Scientist: The target is an Lrp/AsnC family transcriptional regulator from a Candidatus Bathyarchaeota archaeon: MPVLAYVLFKVNSGTEREVAQKLIEFGEVKQADIIFGEYDVVAKMVTQDLDKLEEFVSEKIRAVPNVLVTSTMIISREYKAINQIPAKK

The starting binder is an antibody Fv: VH: EVQLVQSGAEVKKPGSSVKVSCKASGYDFSDFAISWVRQAPGQGLEWMGVIYPEDGETNYAQKFQGRVTITADESTSTAYMELSSLRSEDTAVYYCARLLHPETRVMVYWGQGTLVTVSS VL: NFMLTQPHSVSESPGKTVTISCTRSSGSVEKYGVQWYQQRPGSAPTTVIYEGKIRKSGVPDRFSGSIDSSSNSASLTISGLKTEDEADYYCQSYDKSTGDVVFGGGTKLTVL

Where do they meet?

Colleague: Every structure and outcome here is a computed prediction, plausible but untested by measurement. Numbering runs sequentially along each chain, without an antibody scheme. The light chain and heavy CDR3 meet the target helix around Q21, I24 and E25. Heavy CDR1 sits by target G27 and K30, and heavy CDR2 reaches target K89.

Scientist: Should I expect heavy D28->P to leave binding intact?

Colleague: No, predicted binding is far worse. The aspartate forms a salt bridge with target K30, and the variant has no reliable pose. Proline removes the charge and restricts the backbone; either could matter.

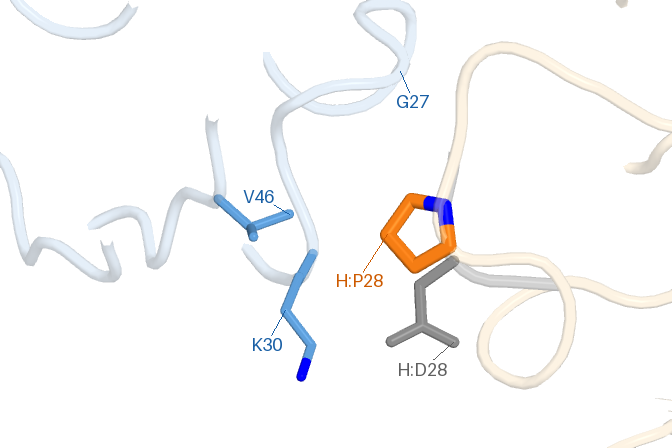
Heavy D28->P near target G27, K30 and V46, with the old side chain gray, the new one orange and target residues blue. In every panel, a dashed line is a polar contact in that particular model; the text counts only contacts that most of the models share.

Scientist: How does heavy Y52->D/light K56->R alter recognition?

Colleague: Predicted recognition worsens sharply. Heavy Y52 rests against target K89, while light K56 only grazes target K22 and E25. The variant cannot be placed with confidence, and neither change can be blamed alone.

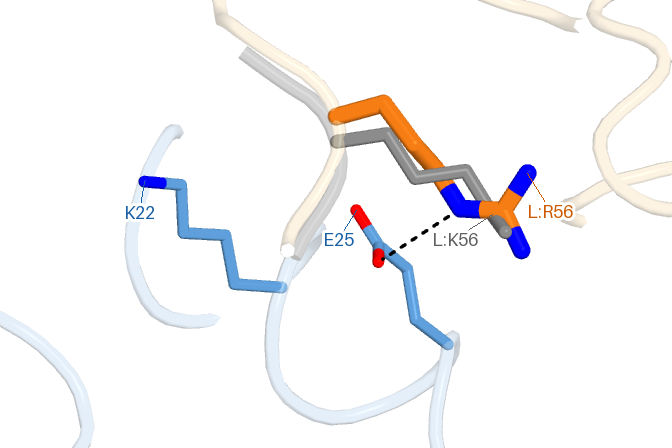
Light K56->R beside target K22 and E25.

Scientist: What consequence does light R55->E/K56->Y have?

Colleague: Binding is expected to become much weaker, with no dependable pose. Light R55 hydrogen-bonds to target K22 through its backbone, which glutamate could also do, so that contact doesn't explain the loss. The reversed charge or bulky tyrosine may disturb the loop.

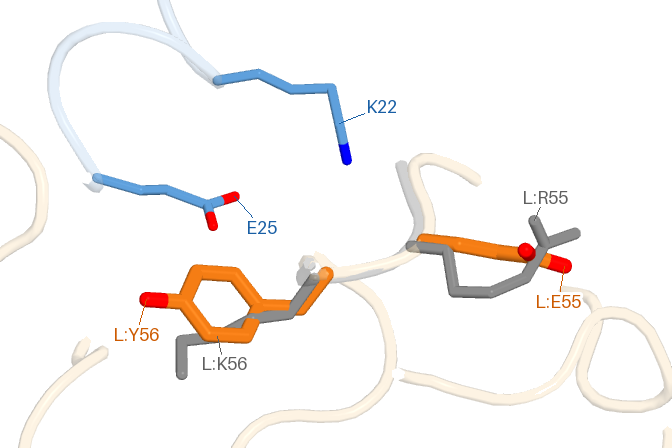
Light R55->E/K56->Y laid onto the parent's pose, near target K22 and E25.

Scientist: Does heavy F32->R/Y52->D make the binder stickier?

Colleague: Yes, far stickier in the prediction, and this becomes the parent sequence. Heavy F32 only skims the target, whereas arginine hydrogen-bonds to the backbone of target I24 and V29. Heavy D52 gives up the tyrosine's packing against target K89 and has no stable contact here. Arginine's ability to donate bonds to carbonyls is a plausible explanation, though the changes come together.

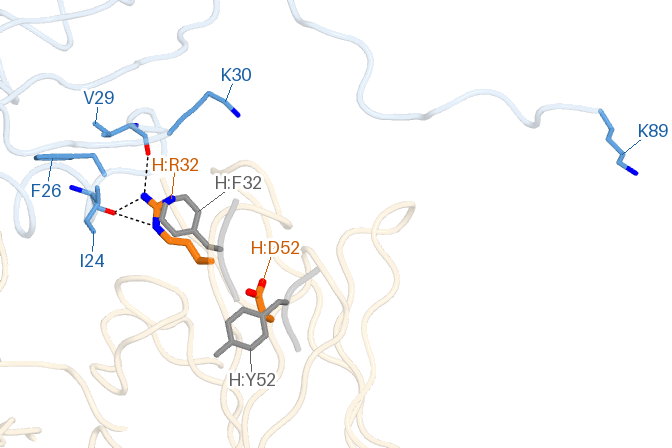
Heavy F32->R/Y52->D with target I24, F26, V29, K30 and K89.

Scientist: Would heavy R32->V/light E51->Q preserve binding, or change it?

Colleague: The prediction changes greatly for the worse, leaving the pose uncertain. Valine cannot supply the arginine's hydrogen bonds, and neutral glutamine cannot keep the salt bridge that light E51 makes with target R17 in this parent. Either loss could contribute.

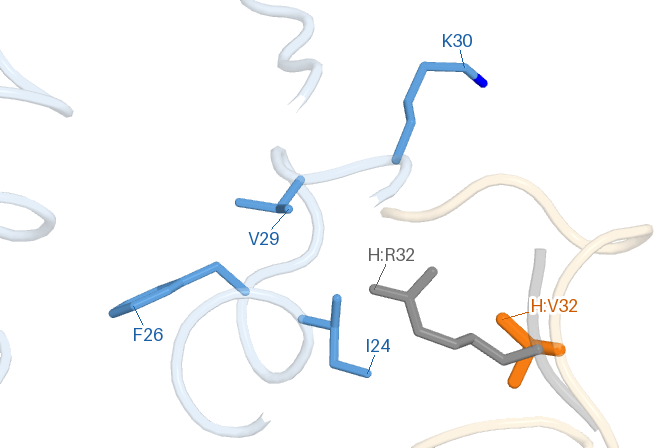
Heavy R32->V laid onto the parent's pose, near target I24, F26, V29 and K30.

Scientist: How does light Y50->L affect recognition?

Colleague: Modelled recognition is much poorer, and no trustworthy pose emerges. This framework tyrosine lies against target Q21 and E25 and hydrogen-bonds to E25. Leucine lacks both the ring and the hydroxyl that seem to suit this polar helix face.

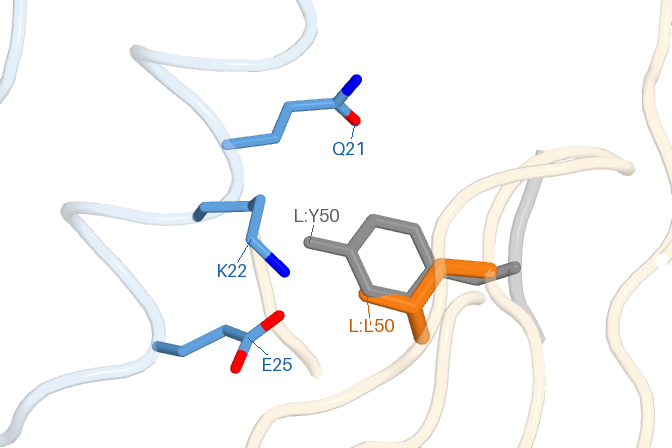
Light Y50->L laid onto the parent's pose, beside target Q21, K22 and E25.

Scientist: What does heavy Y27->W do to binding?

Colleague: Predicted binding becomes stronger, and the change is kept. Both rings lie against target G27, where the absence of a side chain may favor tryptophan's broader face. Nearby, heavy R32 gains a hydrogen bond to the backbone of target F26, and heavy R98 to that of E25, suggesting a closer fit.

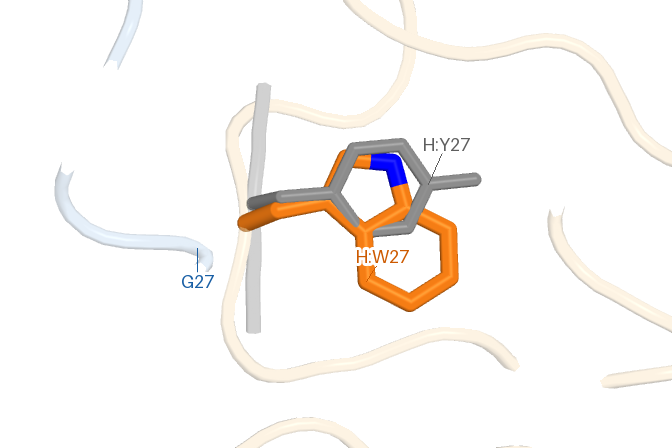
Heavy Y27->W beside target G27.

Scientist: Is the binder stickier with heavy G26->N?

Colleague: No, it is predicted to be far less sticky. The glycine only brushes target G27 and E28, and asparagine finds no lasting partner. Elsewhere, heavy D28 loses its salt bridge with target K30, heavy H101 its packing against target I24, and light I54 its packing against target K22. Glycine may permit a loop shape that seats the binder.

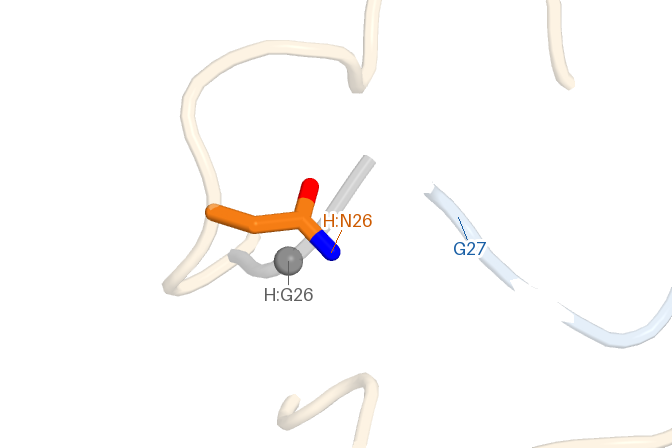
Heavy G26->N near target G27.

Scientist: Should binding stay the same with light Y50->K?

Colleague: No, expect it to be far worse, without a convincing pose. Lysine could in principle pair with target E25, yet it fares as poorly as leucine. Both results suggest that tyrosine's combined packing and hydrogen bonding are hard to replace.

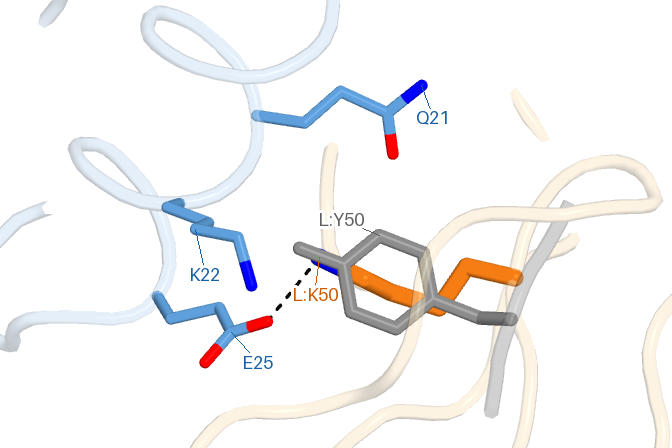
Light Y50->K with target Q21, K22 and E25.

Scientist: How does light S57->T alter recognition?

Colleague: Predicted recognition improves, so threonine joins the parent sequence. It keeps serine's side-chain and backbone hydrogen bonds to target E25 and adds one to target K22. Its extra methyl may hold the hydroxyl in a useful orientation.

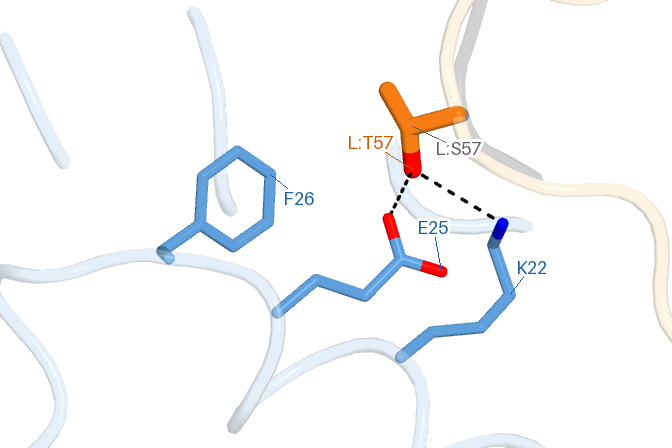
Light S57->T beside target K22, E25 and F26.

Scientist: What follows for binding from light E51->L?

Colleague: Computed binding becomes much weaker. The glutamate forms a salt bridge with target R17 and a hydrogen bond with target Q21. Leucine merely leans on Q21, and light Y50 stops packing there. This spot appears to want a charged, polar partner.

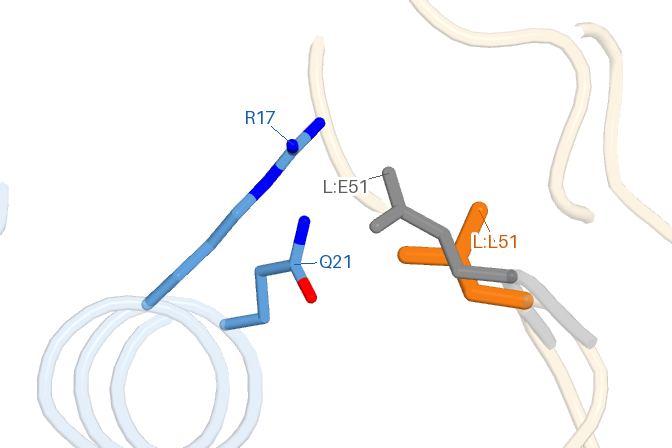
Light E51->L near target R17 and Q21.

Scientist: Does heavy G26->L make it stickier?

Colleague: No, far less sticky, as modelled. Leucine makes no consistent contact. Heavy W27 leaves target G27, and heavy D28 and D31 lose their salt bridges with target K30. New packing, of heavy F29 against target V46 and light K56 against target E25, doesn't compensate. As with asparagine, adding a side chain seems to shift the fit.

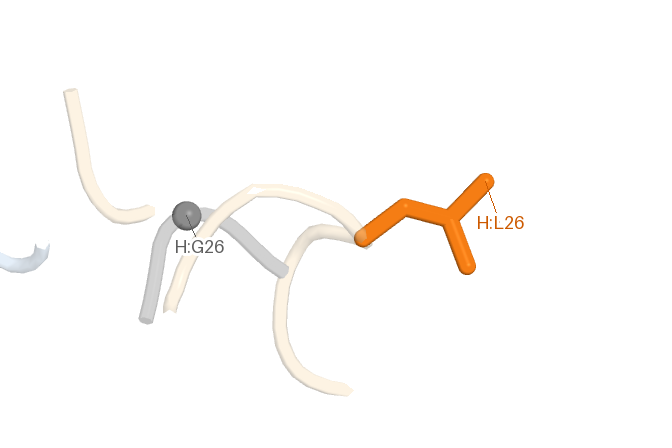
Heavy G26->L, with the parent binder laid onto the variant's pose.

Scientist: Should I expect heavy W27->Y/R32->F to change binding?

Colleague: Yes, the prediction is far worse with these starting residues restored. Tyrosine still covers target G27, but phenylalanine only packs against target I24, where arginine bonds to the backbone of I24, F26 and V29. Heavy R98 also loses its bond to target E25. The missing hydrogen bonds probably matter, although the two changes aren't separated.

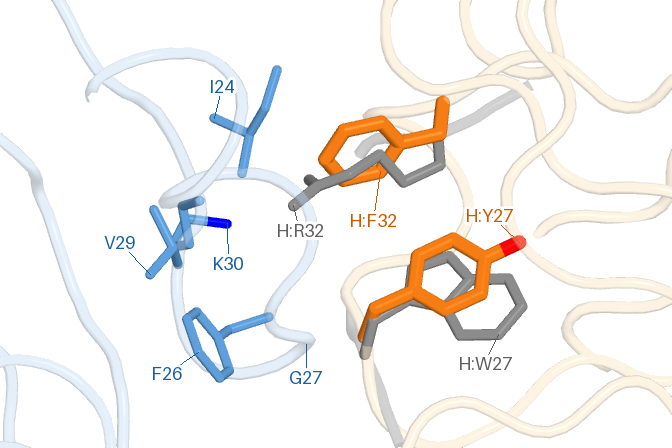
Heavy W27->Y/R32->F with target I24, F26, G27, V29 and K30.

Scientist: How does recognition respond to heavy E103->K?

Colleague: Predicted recognition is about unchanged, and the parent sequence stays. The glutamate rests against target K89, while lysine has no persistent contact. That even a charge reversal is tolerated suggests this contact contributes little.

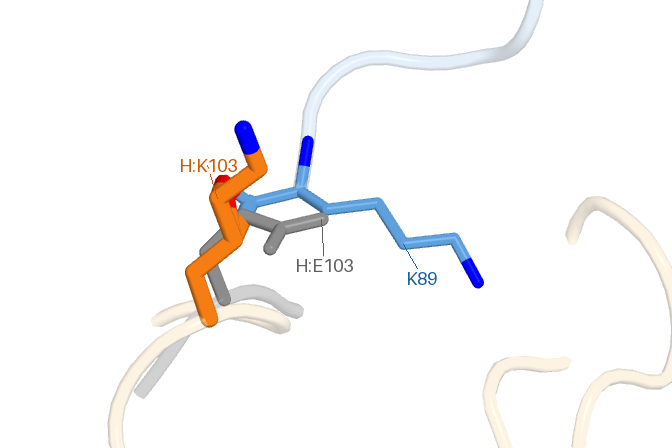
Heavy E103->K near target K89.

Scientist: What consequence does heavy D52->N/light T57->S have?

Colleague: Binding is predicted to weaken. In the current parent, heavy D52 forms a salt bridge with target K89, which asparagine loses. Light S57 keeps the bonds to target E25 but drops the one to K22. Since serine already ranks below threonine on its own, the aspartate's share is unclear.

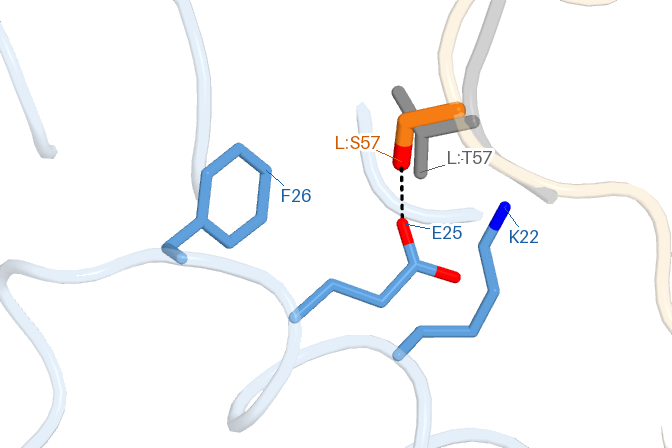
Light T57->S beside target K22, E25 and F26.

Scientist: Which variant ranks highest overall?

Colleague: The one carrying heavy Y27->W/F32->R/Y52->D and light S57->T. It ranks far above the start, with a confidently predicted interface: VH: EVQLVQSGAEVKKPGSSVKVSCKASGWDFSDRAISWVRQAPGQGLEWMGVIDPEDGETNYAQKFQGRVTITADESTSTAYMELSSLRSEDTAVYYCARLLHPETRVMVYWGQGTLVTVSS VL: NFMLTQPHSVSESPGKTVTISCTRSSGSVEKYGVQWYQQRPGSAPTTVIYEGKIRKTGVPDRFSGSIDSSSNSASLTISGLKTEDEADYYCQSYDKSTGDVVFGGGTKLTVL

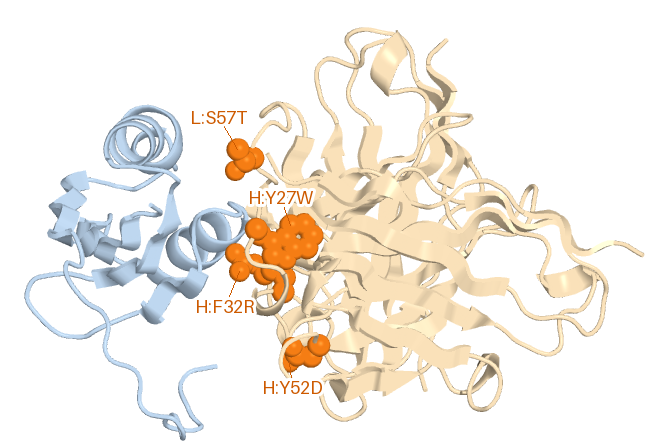
The whole final complex, with the target pale blue, the binder pale orange and side chains that differ from the start as orange spheres.

Scientist: So what does this target want from a binder?

Colleague: The predictions favor hydrogen-bond donors aimed at the target backbone from I24 to V29, supplied by heavy R32, R98 and Y109, and a broad ring at heavy 27 over target G27. Along the helix, they favor tyrosine at light 50 and threonine at light 57, with heavy L100 and H101 packing against target I24. Acidic side chains suit the surrounding positive charges: light E51 for target R17, heavy D28 and D31 for target K30 and, less certainly, heavy D52 for target K89. Heavy 103 looks tolerant.

They argue against replacing heavy G26, putting proline at heavy 28, or giving up light Y50 or E51. Hydrophobic residues at heavy 32 and changes at light 55 and 56 also look unfavorable, though that evidence comes only from combined changes.